Mutating a helical minibinder against UPF0102 protein amb4503

The target, UPF0102 protein amb4503: MNSAPPSRAHQAAQRRGKVAEGLAALWLRLKGYGILAKGLKSGRGSGAGEVDLVARRGDLVAFVEVKSRATLDQAIESLTPFQRQRIERAAAAFLARRPELASCGVRFDMVLVAPWRLPRHIPDAWRID

The starting binder, a 63-residue miniprotein: MTKEEKKRAKIERVARKMLYLYIEFDPAGGGKPLTKEEFDRYYAYYKENVKIVLDEIEKRLKR

Co-folded model of the target and the binder:
């Protein structure tokens, strides 16, 4: 017996997430960033890390979360301490494997994507204490 | 091509990519495809705003 196939809603959400990521990457490239990674994942279980995009401009590496929310307030509310910690773990793992980036500054950004609206890039959306 | 022609081509290319990505992002579009008028309006909107971003970057680089 096969497992149930993914629902239409699940497949649509996955595709929408990938398209939102593409819009965010395009917008960052327009602003002069190079995209170093997409859909980065690290670790397992409760210690897992993930981040949507890793972008670099000059001596700055930005770890970017892409949010498909209608408003900035909703996007900020969805960026919980738990999710920030996951992004920070992915960032640490990424940098540990790339010593050539050790001298770069690190920033945590957000990009908001909504249907037909311009992407909104929020640099320095949060900081590690 | 001149610098201005290259910039215009980039504006048009990025705006077109954005438009096609937004079509894919919301394929239902309220249940119907864009009319030619709607397509042209979104395209013009994205071109205008892409130009604004590029102009801002150029100002920063001149400093």
């Amino acid at each position: 017996m096969n497992s149930a196939p993914p629902s239409r809603a699940h497949q649509a959400a996955q595709r929408r997430g990938k398209v939102a990521e593409g819009l965010a990457a395009l917008w960052l490239r327009l602003k002069g960033y190079g995209i170093l990674a997409k859909g980065l994942k690290s670790g397992r279980g409760s210690g897992a890390g993930e981040v949507d995009l890793v972008a670099r401009r000059g001596d700055l590496v930005a770890f970017v979360e892409v949010k498909s929310r209608a408003t900035l307030d909703q996007a900020i509310e969805s960026l919980t301490p738990f999710q920030r910690q996951r992004i920070e773990r992915a960032a640490a793992a990424f940098l540990a494997r790339r010593p050539e980036l050790a001298s770069c500054g690190v920033r945590f950004d957000m990009v908001l994507v909504a249907p037909w609206r311009l992407p909104r890039h929020i640099p320095d959306a949060w900081r590690i204490d | 091509m001149t610098k201005e022609e290259k910039k215009r081509a980039k504006i048009e290319r990025v705006a077109r990519k954005m438009l096609y990505l937004y079509i894919e992002f919301d394929p239902a579009g309220g249940g119907k495809p864009l009319t030619k008028e709607e397509f042209d309006r979104y395209y013009a909107y994205y071109k205008e705003n892409v130009k604004i971003v590029l102009d801002e970057i150029e100002k920063r680089l001149k400093r």

The site on the target combines a helical stretch running from A12 to K31 with a segment from V113 to P119, mostly loop. It offers hydrophobic side chains such as L23, L26, W27, L30, W116 and L118, bordered by arginines and a lysine. The binder meets it with two helices and the loop between them.

All structures and binding effects here are inferred by computation, not observed. Each mutant is compared with the template, the best design so far. Target residues are labelled as such, and all others belong to the binder.

The first mutant combines K10->Y, I23->M and D26->E, and is predicted to bind far worse. In the template, I23 rests against target W116, while K10 only grazes target L30 and D26 grazes target P115 and W116. The mutant cannot be placed reliably, so there are no new contacts to read and no way to single out a cause.

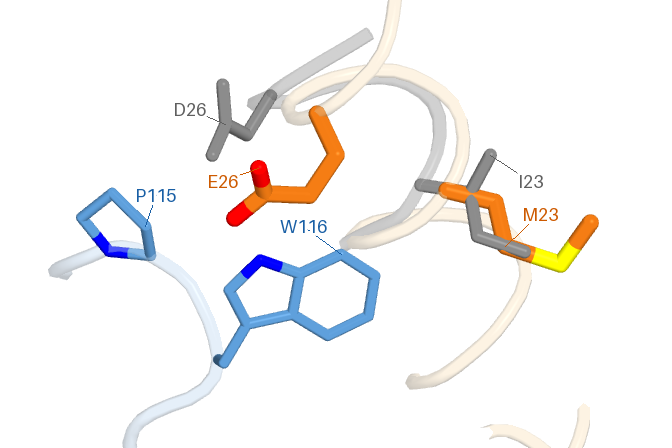
D26->E and I23->M near target P115 and W116, with the mutant laid onto the template's pose, old side chains in gray, new ones in orange and target residues in blue. Only one of the repeated predictions is pictured each time, with dashes for its possible hydrogen bonds; the text follows the consensus of the predictions, so the two can differ.

With A28->L alone, predicted affinity is essentially unchanged. Neither alanine nor leucine makes lasting contact with the target from this spot in the first helix, so the extra hydrophobic bulk seems to go unused. The template stays.

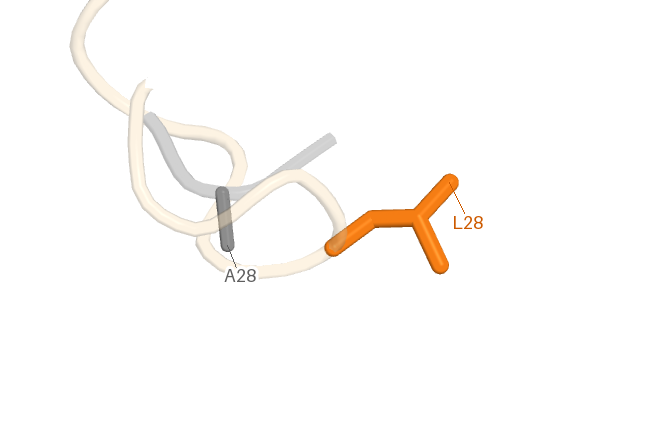
A28->L, with the old binder laid onto the new pose and no target residue close enough to draw.

Pairing Y46->L with N49->F is computed to be highly unfavorable. Both original residues, in the second helix, lie against target L118, and Y46 also hydrogen-bonds to the backbone of target W116. Leucine has no hydroxyl to make that bond, and phenylalanine may crowd the space asparagine occupied. Either could matter, but the mutant has no trustworthy pose to check.

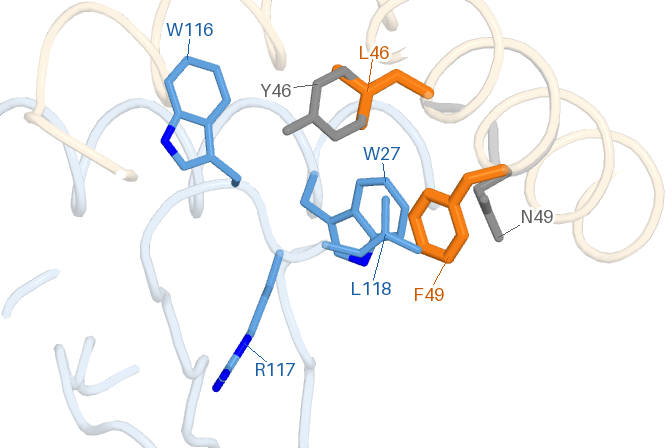
N49->F and Y46->L, laid onto the template's pose, with target W27, W116, R117 and L118.

The mutant carrying D26->N, A28->L and I57->R is predicted to bind better. I57 lay against target K31, whereas the arginine reaches target G32 and hydrogen-bonds to the backbone of target R29. Nearby, binder R60 gains a hydrogen bond to the backbone of target K31 and a contact with target R57. Carbonyls exposed at the end of a helix make good partners for arginine, which may explain the gain. N26 and L28 have no stable contacts, and A28->L was neutral alone, but the shares of the other two mutations cannot be separated. All three enter the template.

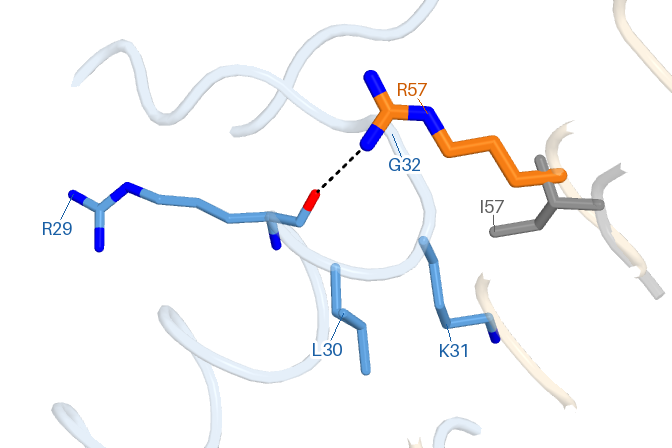
I57->R with target R29, L30, K31 and G32.

V53->Y, in the second helix, causes a large decrease in predicted affinity. Valine fits against target W27, L30 and K31, while tyrosine keeps L30 and K31 but misses W27. F25 also loses target A20, and binder R60 loses target R57. The ring is probably too large for this space and shifts the binder as a whole, so valine is kept.

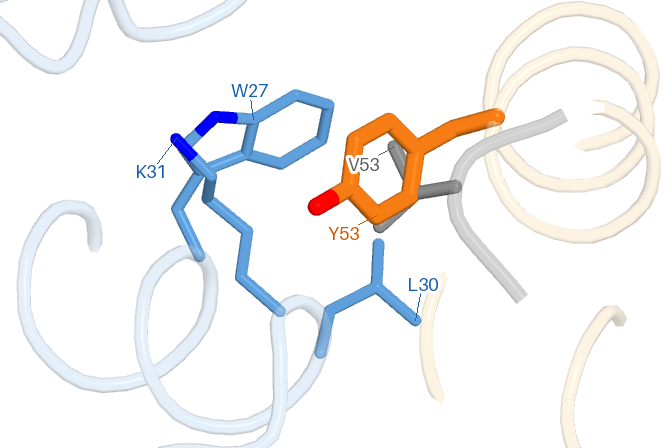
V53->Y with target W27, L30 and K31.

Together, V14->L, Y45->R and R57->Q are predicted to bind much worse. In the template, V14 touches target L26 and L30, Y45 touches target L118, and binder R57 bonds to the backbone of target R29. The mutations add bulk at one hydrophobic contact, put a charge at another and shorten the hydrogen-bond donor. With no dependable pose, each remains a suspect.

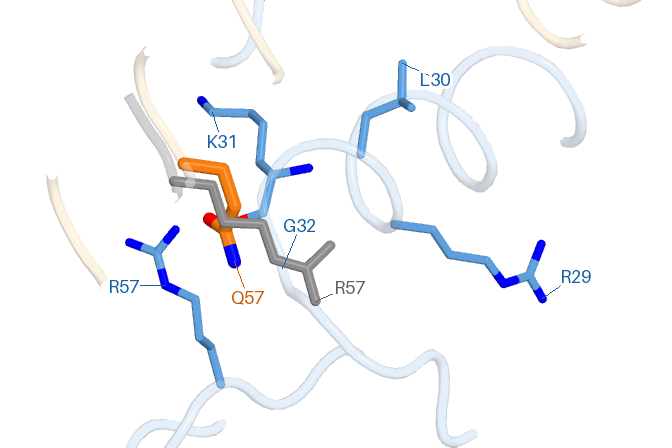
R57->Q on the binder, with target R29, L30, K31, G32 and R57.

L34->M, in the connecting loop, leaves predicted affinity about where it was. Methionine leans on target W116 as leucine does, although F25 loses its contact with target A20. Either flexible hydrophobic side chain appears to serve here, and the template keeps leucine.

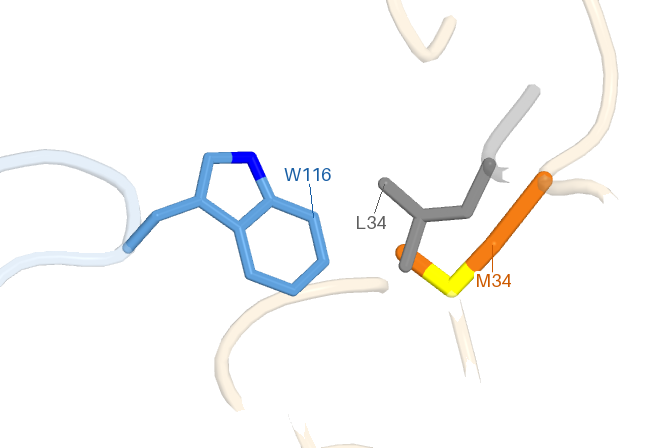
L34->M with target W116.

The combination of N49->D and L54->I is computed to be strongly unfavorable. N49 sits against target L118 and L54 against target L30, and the mutant's placement is too uncertain to show what replaces these contacts. A charge beside a leucine can be costly to shield from water, and isoleucine branches closer to the helix backbone than leucine does. Either modest-looking change might be responsible.

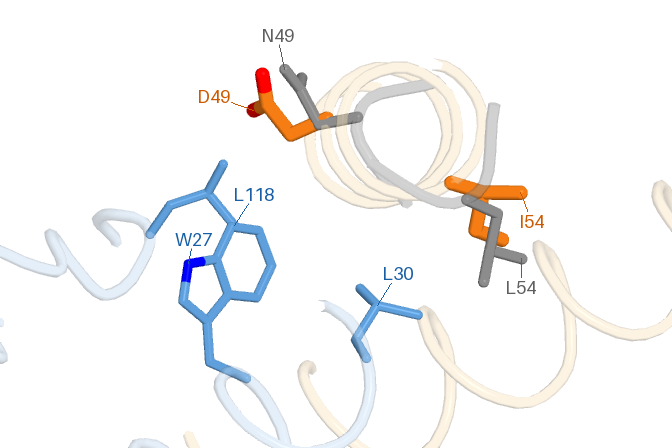
N49->D and L54->I with target W27, L30 and L118.

R8->Q with R41->K is predicted to bind about as well as the template. These positions, one on each helix, have no persistent contact with the target before or after, which fits the lack of effect. Neither mutation is kept.

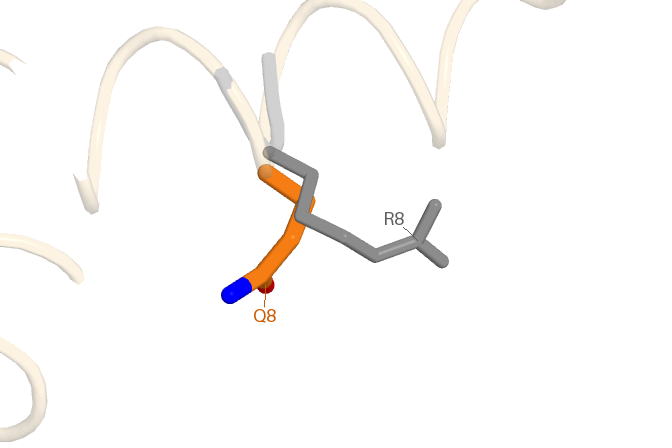
R8->Q, with no target residue close enough to draw.

Predicted affinity increases with Y20->D. Neither the tyrosine nor the aspartate holds a contact with the target, so the effect appears indirect. Elsewhere along the first helix, M18 picks up target L26, and N26 now touches target W116 and hydrogen-bonds to it. The helix may settle slightly differently, or the added negative charge may suit an arginine-rich site, but the contacts do not decide the matter. D20 joins the template.

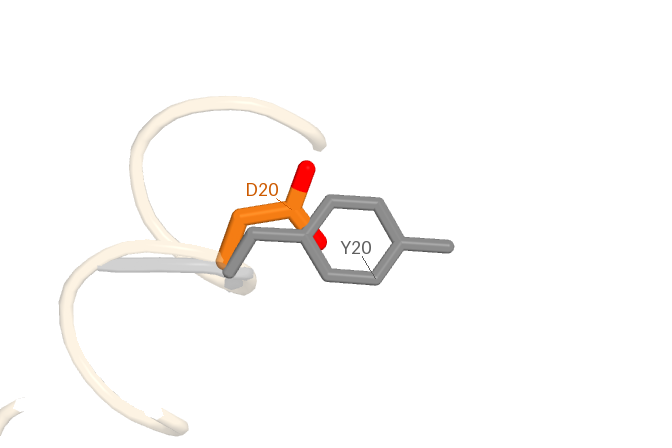
Y20->D, with no target residue close enough to draw.

E48->K, K62->A and R63->Q together are computed to be neutral. Position 48 in the second helix and the two residues at the C terminus stay clear of the interface in both designs. Rearranging these charges seems to matter little, and the template is unchanged.

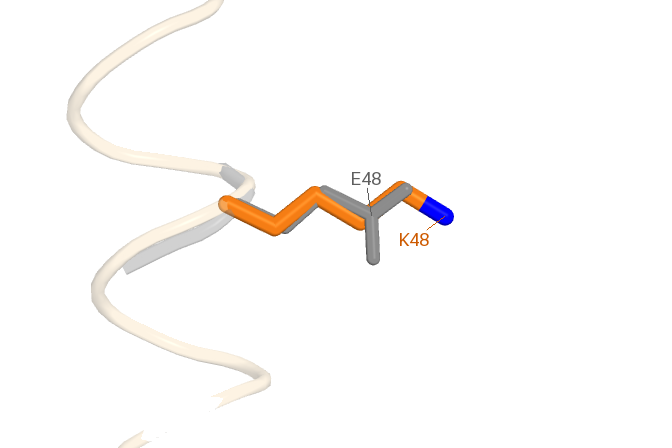
E48->K, with no target residue close enough to draw.

Combining R41->K with K62->A makes no real difference to predicted affinity. Neither position engages the target. N26 does lose its hydrogen bond to target W116, and L28 loses contacts with target R15 and R16 that it has acquired in the current template. Those interactions can evidently lapse at little computed cost. The mutations are dropped.

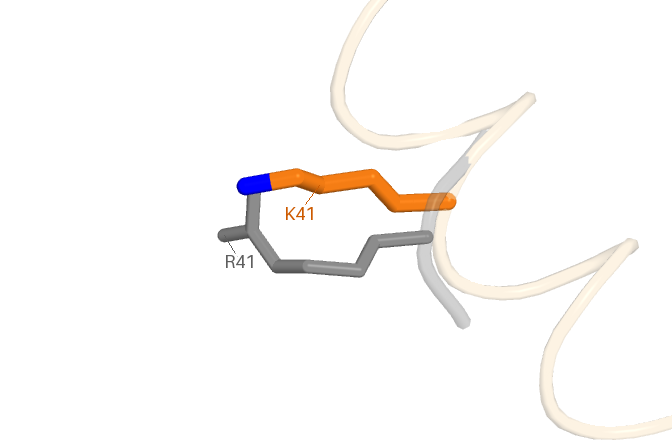
R41->K, with no target residue close enough to draw.

The mutant with K6->R and P27->A is predicted to bind better. Neither position makes lasting contact with the target, before or after. The backbone of F25 gains a hydrogen bond to target R16, while V14 loses target L30 and N26 loses its bond to target W116. Proline restricts the backbone and lacks an amide hydrogen, so alanine might let the end of the first helix relax near F25. That is only an inference, since K6->R comes with it. Both are carried forward.

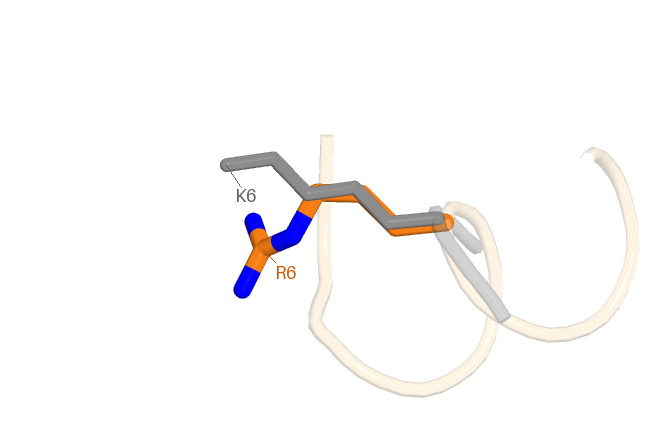
K6->R, with no target residue close enough to draw.

I23->M, N49->L and R60->D together decrease predicted affinity. M23 still meets target W116, and L49 still meets target L118. Binder R60 sat close to the like charge of target R57, so aspartate might look attractive, but D60 makes no stable contact and gives up the hydrogen bond to the backbone of target K31. Binder R57 also loses its bond to target R29, and Y45 and Y46 come away from target L118. The second helix seems to loosen, though no single mutation can be blamed.

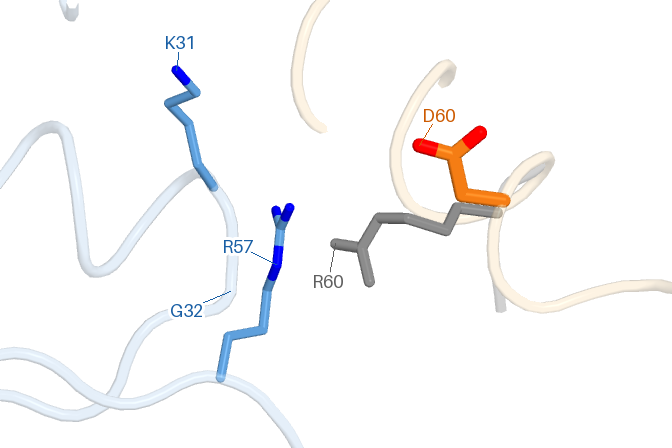
R60->D with target K31, G32 and R57.

The set K17->M, L28->M and Y46->T is computed to be very unfavorable. The methionines preserve the old contacts, M17 with target L26 and M28 with target R15 and R16. T46, however, loses the hydrogen bond to the backbone of target W116 and the contacts with target W116 and L118. The first helix rearranges too: V14 gains target L30, M18 gains target P119, and Y22 bonds to the backbone of target L118 but leaves target P115. Threonine's short reach is the likeliest cause, consistent with the earlier mutant lacking Y46, although that position is never changed alone.

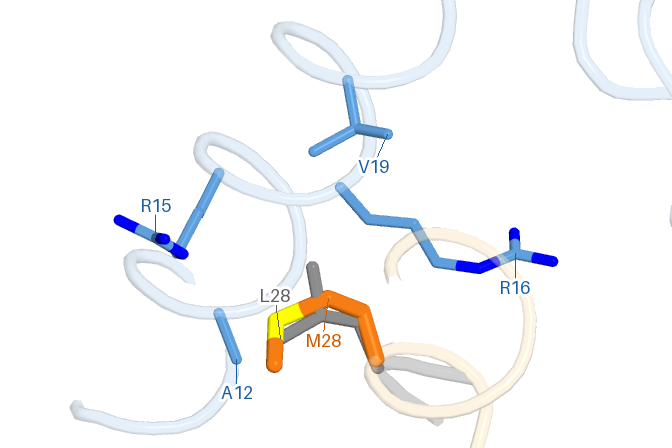
L28->M with target A12, R15, R16 and V19.

Y45->L is predicted to bind much like the template. The tyrosine touches target L118 and the leucine does not, so this contact appears dispensable. The template keeps Y45.

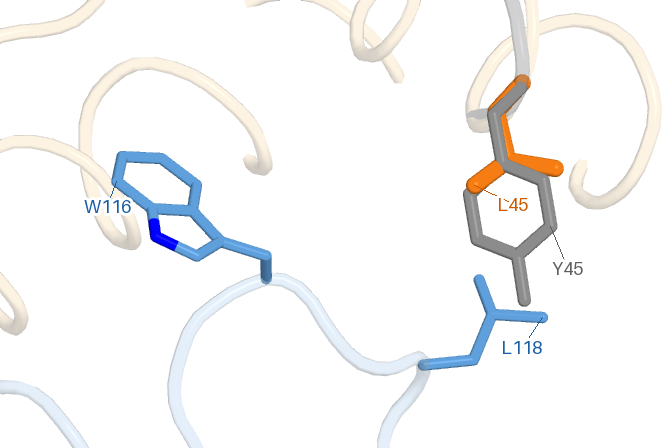
Y45->L with target W116 and L118.

The best design is therefore the template carrying K6->R, Y20->D, D26->N, P27->A, A28->L and I57->R. It is predicted to bind far better than the starting binder, and its interface is modelled with confidence.

Its sequence: MTKEERKRAKIERVARKMLDLYIEFNALGGGKPLTKEEFDRYYAYYKENVKIVLDEREKRLKR

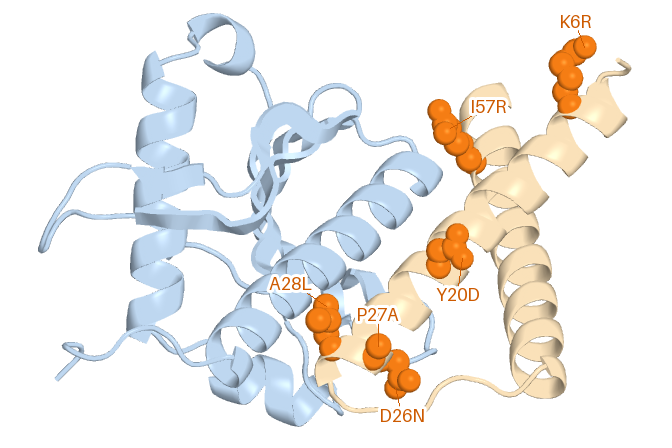
The whole final complex, with the target in pale blue, the binder in pale orange and side chains that differ from the start as orange spheres.

For this target, the predictions favor a continuous hydrophobic face. V14, M18 and L21 cover target V19, L23, L26 and W27, while V50, V53 and L54 gather around target L30. The aromatic rings of Y22 and F25 span the target's helix and its segment around P115, and I23, L34, Y42 and Y46 surround target W116. Many of these are never mutated, so their role rests on modelled contacts. The clearest preference is for a small hydrophobic side chain at 53. Tyrosine also looks valuable at 46, where it reaches the target's backbone.

At the edges, the predictions favor arginines at binder positions 57 and 60, bonding to the backbone of target R29 to K31, while E24 forms a salt bridge with target R15. Away from direct contact, they favor aspartate over tyrosine at 20, and R6 and A27 as a pair. Methionine at 34, leucine at 45 and the changes tried at 8, 41, 48, 62 and 63 are tolerated without gain. They argue against a bulky ring at 53 and, less firmly because those mutations come in groups, against shortening Y46, replacing N49 or giving up either edge arginine.